Substitutions in a nanobody against deoxyribose-phosphate aldolase

The target is deoxyribose-phosphate aldolase from the Terrabacteria group.

Target sequence: MIDLKTMSVERFAKVFDMAILAPETQEEAIREGCRQAREYNIAAFYTTPCWTSVVAEALEGSDVKVGAAISFPYGTLTSEMKMAEIDDALKNGATAIDMVINIGALKDGNIDLVKKEIQGQVEKCHNRNALCKTILEIGTLTDKEIAVATRTACECGVDYVKTGTGANILPNEHQLQIMRDYMSDGAKMKFSGIPRQFQLAACLRMIELGVELIGTRSAIQLIDQYKKYLAEKNKE

Starting nanobody sequence: EVQLVESGGGLVQPGRSLTLSCAASGFPVSTEITGWYRQAPGKQRELVAAILVESGLHADSVKGRFTISRDNAKNSIYLQMNSLRPEDTALYYCAALSIRVMKAYWGQGTQVTVSS

Here is the predicted structure of the unmutated complex.
Amino acid sequence: MIDLKTMSVERFAKVFDMAILAPETQEEAIREGCRQAREYNIAAFYTTPCWTSVVAEALEGSDVKVGAAISFPYGTLTSEMKMAEIDDALKNGATAIDMVINIGALKDGNIDLVKKEIQGQVEKCHNRNALCKTILEIGTLTDKEIAVATRTACECGVDYVKTGTGANILPNEHQLQIMRDYMSDGAKMKFSGIPRQFQLAACLRMIELGVELIGTRSAIQLIDQYKKYLAEKNKE
Amino acid sequence: EVQLVESGGGLVQPGRSLTLSCAASGFPVSTEITGWYRQAPGKQRELVAAILVESGLHADSVKGRFTISRDNAKNSIYLQMNSLRPEDTALYYCAALSIRVMKAYWGQGTQVTVSS
């Protein structure tokens, strides 16, 4: 629970899961991203599984989590392949796992499949003392689907329920409020899909609505902007 | 129907002041994220100032010279521009972001030209 009135720059930095997920990403970009993540002491640095071991090496000795995006962004791998991708990422040093649910299965009402995948994610993450974050892609869901998916994820014991991937329809405030209403005490909210305009203000609004983590590729710029905002605010 | 209508642009000499106004309709300015962008010829549109919670955030290039403000009763936002410089010459846009529908809204822009 973040109090905007007293939030330090260091606390704001811990809101961010910075991501570099573009398919053309080169190793140099991964290593520079990790250097910045360490310098600013953000919450986690996320990448695709082929870079997980590089990230783990680059962040050794810091408390920045090694994040891996699983079945990202579509959630359309078979359940077996999602589990294998999680195992591989954990083996390669991931300390936080974001997995996209099978959205089509949720819409078909096949909640047993969705639940089984999330249960597998939770078991594998917690056996390795890693954070489990489940992506619902709520921008594509009806209110009822958001409610069911949120409740299901929380009942499975996820650490975070995450709104979306940023790759599809962006979530809005109404959808976030439905997700918030169906959260249980054991889980926290992660938001992705900050719009291009007014990014700092949008981040502060999401925190006000109860978001604990924000996934973005702009984390460093946002932290620098917040530092300037506090300096300007304190002169008043 | 969301609308943003800017006014107050014009031709001014360096060192002078202008106040830009933006009248909003279709939403309360108090509930949405609002601010000003500008676009100089051949440049990308850039943020000038925004209202964050209770305070403005200003671009480094305009700090101390420009001040954003809001009047909830008139449903308007303003940009006070002091000590204008030739590099401030640009088309200035009023903008709003509705997180409620995840959409940005733009005015048509008002031209500010700073030259001798």

All structures and effects described here are predictions from a structural model, plausible but not verified by measurement.

What happens if the nanobody takes the substitution I33L, in CDR1? This variant is expected to reduce affinity, so the starting design remains the current lead. I33 rests against the target's F198, A201 and A202, whereas with leucine the nanobody cannot be placed reliably on the target. The two side chains are equal in size but branch at different carbons, which suggests that shape matters here.

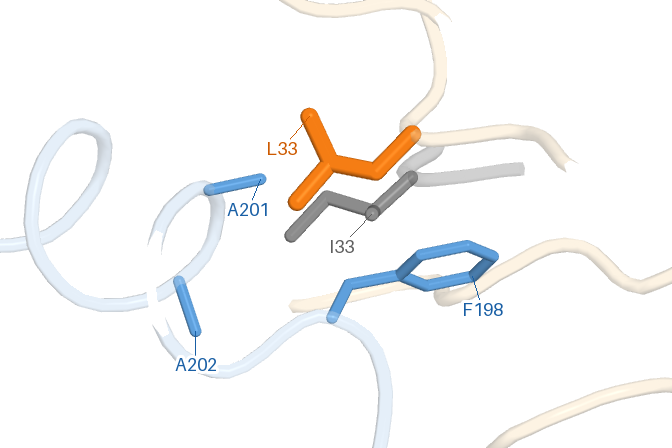
I33L beside target F198, A201 and A202, with the old side chain in gray, the new one in orange and the target's residues in blue. These views use one predicted model apiece and draw its polar contacts as dashes; the text follows the consensus of the predictions, so the two can differ.

What does V53R do in CDR2? It is expected to enhance affinity greatly, and the variant becomes the current lead. Valine only grazes the target's Y229, while arginine forms a salt bridge with E208 on a target helix. The likely advantage is reach combined with charge: a long, flexible side chain carries a positive group to a carboxylate that a short, nonpolar one leaves unused.

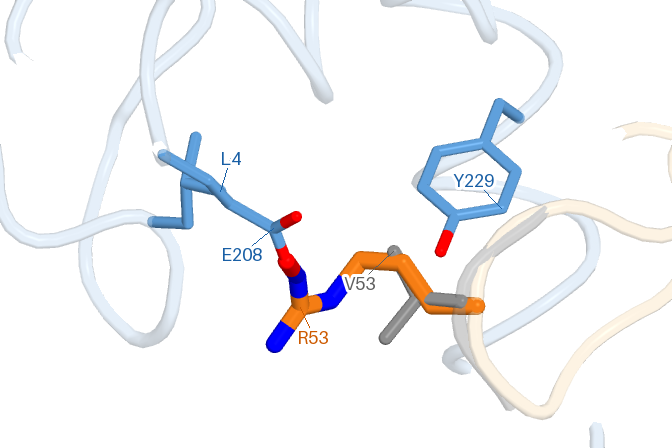
V53R with target L4, E208 and Y229.

How does the nanobody respond to R100P, in CDR3? Affinity is expected to fall, and arginine stays. Both residues make only glancing contact with the target's N172 and E173, so the contacts do not explain the difference. Proline removes a positive charge near that glutamate and also restricts the loop's backbone, and either change could be costly.

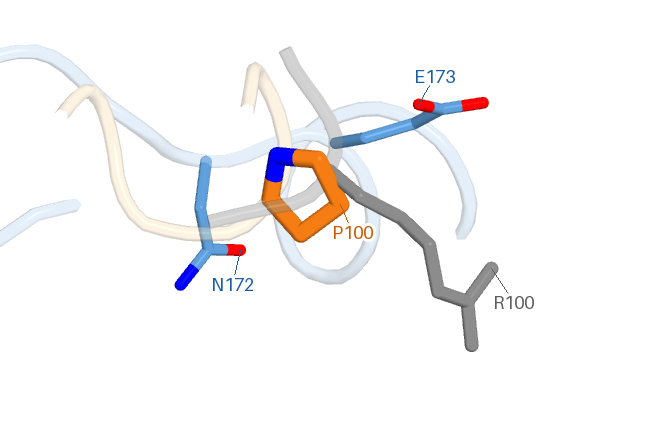
R100P with target N172 and E173.

What follows from L57I, in CDR2? Predicted affinity is essentially unchanged, and the current lead keeps leucine. Either side chain lies against the target's Y229. That aromatic ring apparently accepts a nonpolar partner of this size with either pattern of branching.

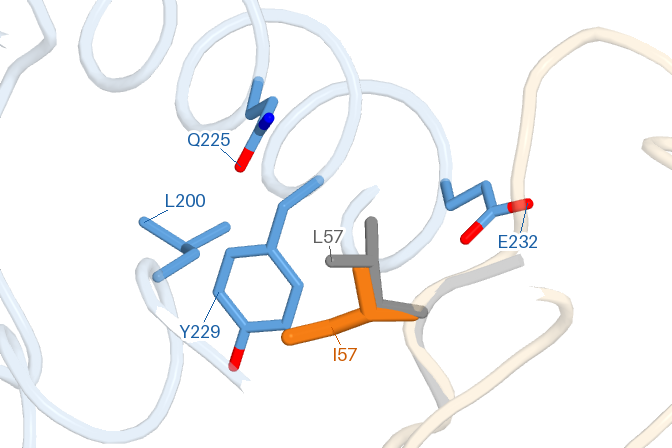
L57I with target L200, Q225, Y229 and E232.

What would you expect from R100L, back in CDR3? The substitution is expected to reduce affinity and is not kept. Where arginine brushes the target's N172 and E173, leucine makes hydrogen bonds involving the backbone with both and packs against target E173 and H174. Elsewhere, nanobody R53 gains packing on target E208, but nanobody L52 and I99 lose theirs on target L200 and M206, respectively. Those losses, or the missing charge, may outweigh the new contacts.

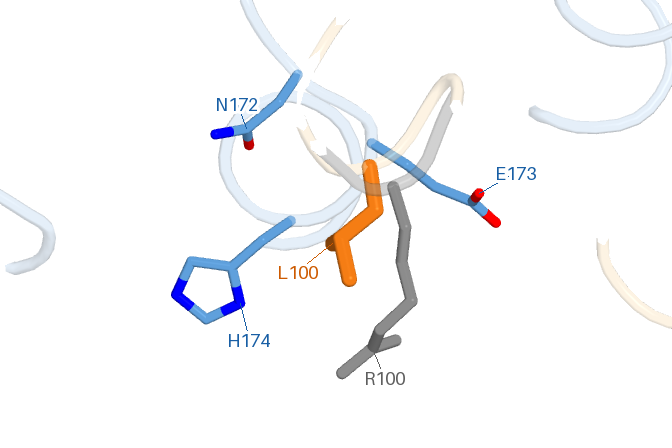
R100L with target N172, E173 and H174.

How does R53F, in CDR2, compare with the current lead? Its expected affinity is lower, so R53 is retained. Phenylalanine finds nonpolar partners in the target's L4 and L204, but gives up the salt bridge to E208. Although this position can reach both kinds of surface, the charge pair seems to be worth more than the hydrophobic contact.

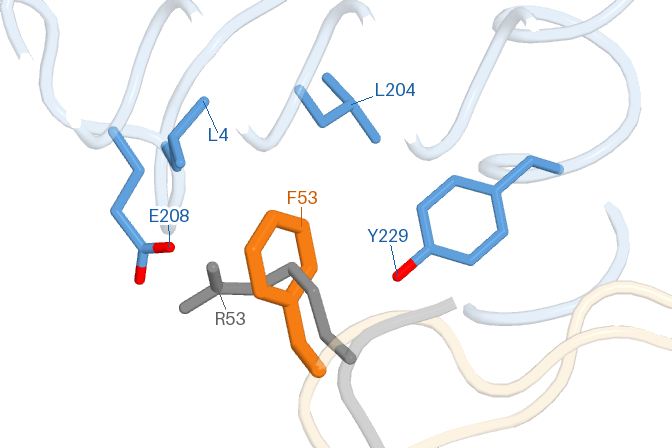
R53F with target L4, L204, E208 and Y229.

What is the effect of L97Y, in CDR3? It is expected to reduce affinity, and leucine remains. Tyrosine meets the same target loop residues as leucine, P195 and F198, but nanobody I99 no longer packs against target M206, nor nanobody M102 against target P195. The larger ring may be holding its CDR3 neighbors away from the surface without finding a new partner of its own.

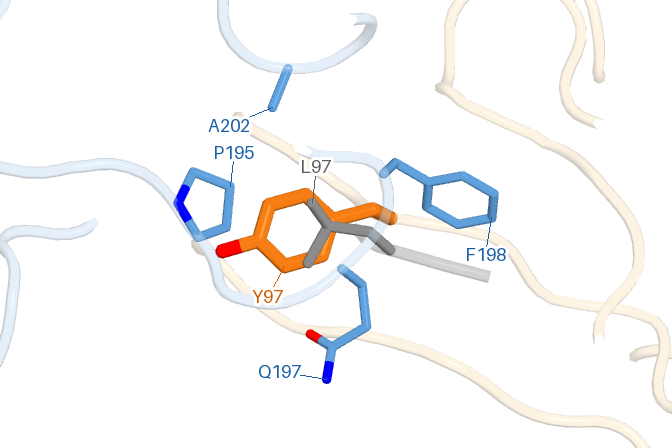
L97Y with target P195, Q197, F198 and A202.

What does I33L do in CDR1 now that the nanobody carries R53? A large reduction in affinity is expected, and the current lead stands. This time the complex can be modelled: leucine keeps isoleucine's contacts with target F198 and A201 but loses the one with A202. Since leucine fares poorly in both backgrounds, isoleucine's branch next to the backbone probably fits these small helix residues more closely.

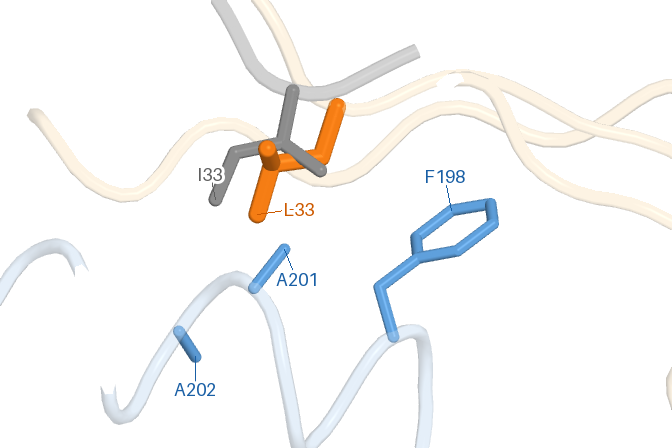
I33L with target F198, A201 and A202.

Suppose CDR2 takes S55I: what then? This is expected to enhance affinity, and the variant, carrying both R53 and I55, becomes the current lead. Serine scarcely reaches the target's Y229 and K233, whereas isoleucine settles against L204 and Y229, plausibly covering nonpolar surface that a small polar residue leaves open.

The neighbors rearrange as well. Nanobody L52 shifts from target L200 and Y229 to R205, and nanobody L57 takes over the contact with L200. The predicted gain comes even though nanobody R53 now lies near the like charge of target R205, and nanobody I99 loses its packing on target M206.

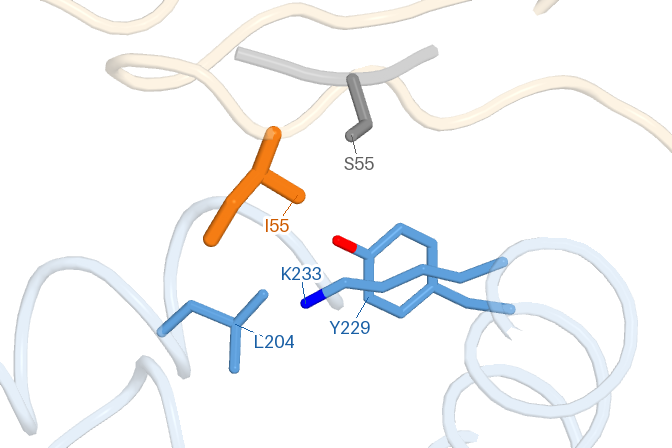
S55I with target L204, Y229 and K233.

How does R100T fare in CDR3? Reduced affinity is expected, so it is set aside. Arginine only skims the target's N172, E173 and H174, while threonine forms a hydrogen bond with E173. One reading is that a neutral hydrogen bond, made in competition with water, does not replace the attraction between opposite charges, which needs no direct contact.

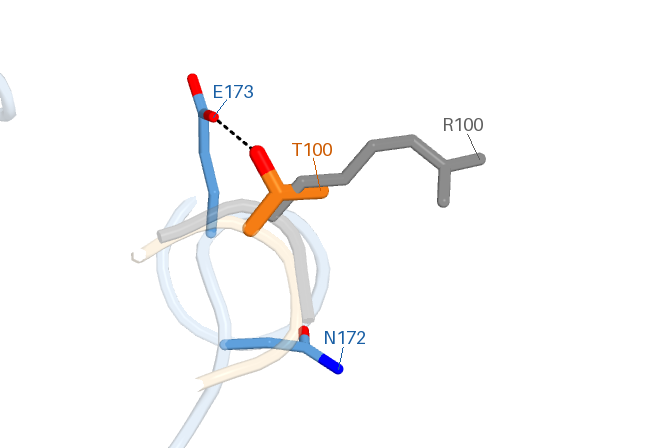
R100T with target N172 and E173.

And what of G35T, in CDR1? It is expected to reduce affinity sharply, and glycine is kept. G35 lies just within reach of the target's F198, and with threonine no dependable arrangement of the complex emerges. There are thus no new contacts to inspect, but a reasonable inference is that glycine, having no side chain, leaves room that the target's ring needs.

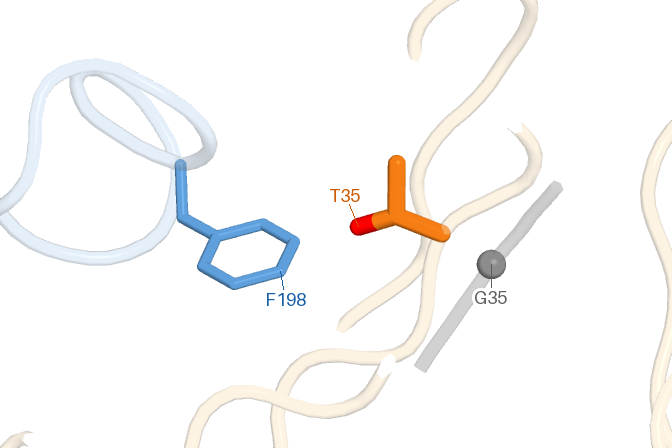
G35T with target F198.

Where does R100K, in CDR3, leave the design? Expected affinity stays about level, and the current lead continues with arginine. Lysine has the same faint contacts with target N172, E173 and H174, while nanobody M102 gains packing on target P195. Of the replacements tried here, only lysine preserves both the positive charge and the predicted affinity. That points to charge near the target's E173 as this position's contribution.

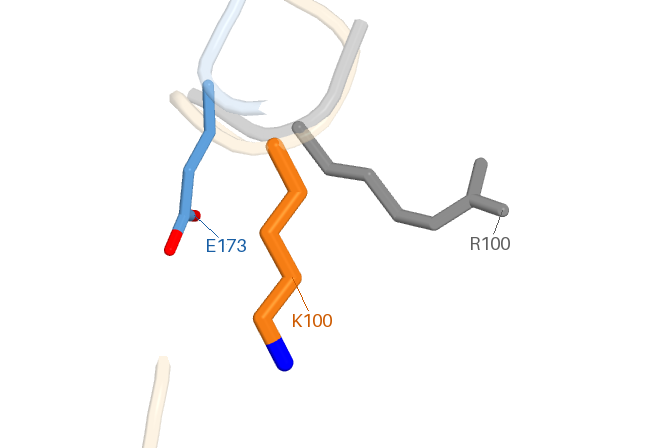
R100K with target E173.

What comes of I99Y, the neighboring position in CDR3? The variant is expected to have lower affinity and is not carried forward. In the current lead, I99 is held by a hydrogen bond between its backbone and that of target E173. Tyrosine preserves the bond and adds packing against target R205 and M206, so the contacts alone do not account for the decline. Perhaps its hydroxyl is poorly accommodated.

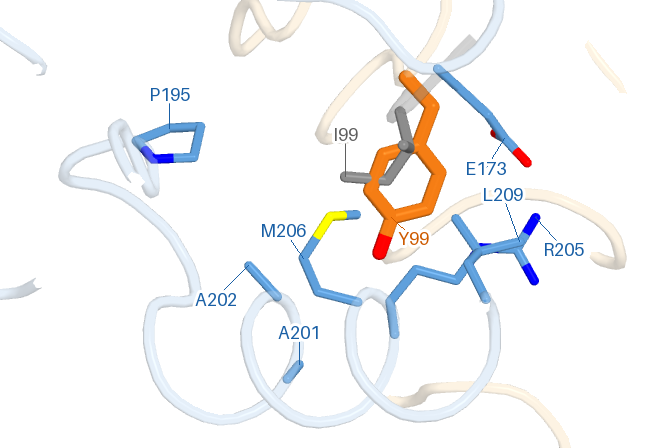
I99Y with target E173, P195, A201, A202, R205, M206 and L209.

What about I99F at the same site? It is expected to enhance affinity, and it joins R53 and I55 in the current lead. Phenylalanine keeps isoleucine's backbone hydrogen bond to target E173 and lays its ring against A202, R205, M206 and L209 along a target helix. Tyrosine differs only by its hydroxyl, yet does not pack on A202 or L209. This largely nonpolar patch therefore seems to suit an aromatic ring, provided that it has no polar tip.

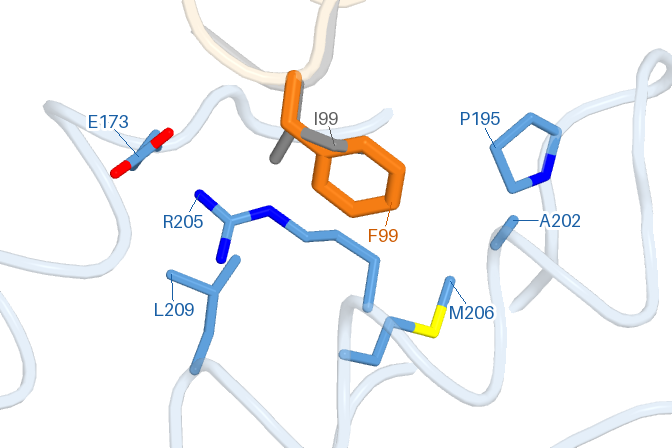
I99F with target E173, P195, A202, R205, M206 and L209.

How does L97P, also in CDR3, affect the design? A steep drop in affinity is expected, and leucine stays. Leucine spans the target's P195 and F198, but proline keeps only F198, and nanobody F99 loses its contact with target L209. The compact proline probably leaves a gap, and its constrained backbone may also reshape the loop.

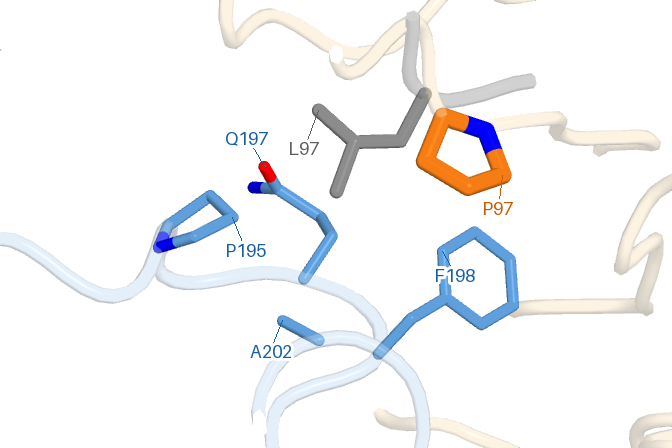
L97P with target P195, Q197, F198 and A202.

What happens with L97K? This substitution is expected to reduce affinity greatly, leaving the current lead in place. Leucine's packing on target P195 and F198 gives way to a complex too uncertain to interpret. Burying a charge against those nonpolar rings would presumably be expensive. Taken with tyrosine and proline, the result suggests that the site needs both leucine's shape and its nonpolar character.

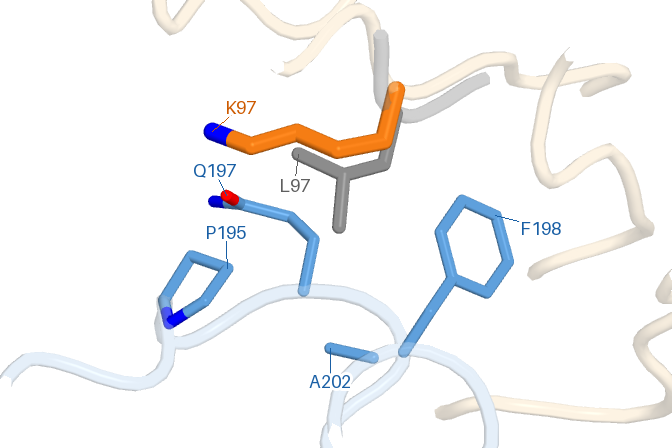
L97K with target P195, Q197, F198 and A202.

The best design of the series combines V53R, S55I and I99F. Together they are expected to enhance affinity greatly over the starting nanobody, and the interface is predicted with confidence.

Final nanobody sequence: EVQLVESGGGLVQPGRSLTLSCAASGFPVSTEITGWYRQAPGKQRELVAAILREIGLHADSVKGRFTISRDNAKNSIYLQMNSLRPEDTALYYCAALSFRVMKAYWGQGTQVTVSS

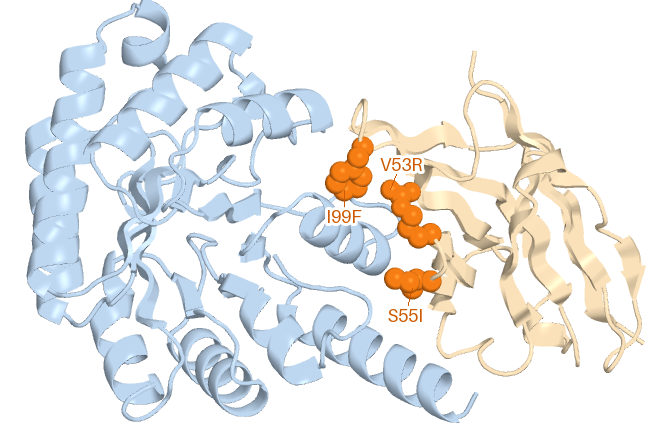
The whole final complex, with the target in pale blue, the nanobody in pale orange and the side chains that differ from the start as orange spheres.

What, then, does this target want from a binder? The predictions favor a close-fitting, nonpolar pocket around the target's F198, built from nanobody I33, Y37, L47, A50, A95 and L97, with Y37 also hydrogen bonding to that residue's backbone. Here they prefer isoleucine at 33, leucine at 97 and glycine at nearby 35. Nanobody A104 and W106 on target Q197, M102 on the target loop from L170 to N172, and D60 paired with target K228 extend the interface, although no variant tests them.

Along the target's helices, the predictions favor arginine at nanobody position 53 to pair with E208, isoleucine at 55 to cover L204 and Y229, and phenylalanine at 99 to lie across A202, R205, M206 and L209. Nanobody position 57 accepts leucine or isoleucine, and position 100 does best with arginine or lysine near the target's E173.

They weigh against altering the size, shape or charge of the nanobody residues tested around the target's F198, adding a hydroxyl to the ring at 99, and trading the positive charge at 53 or 100 for new neutral contacts.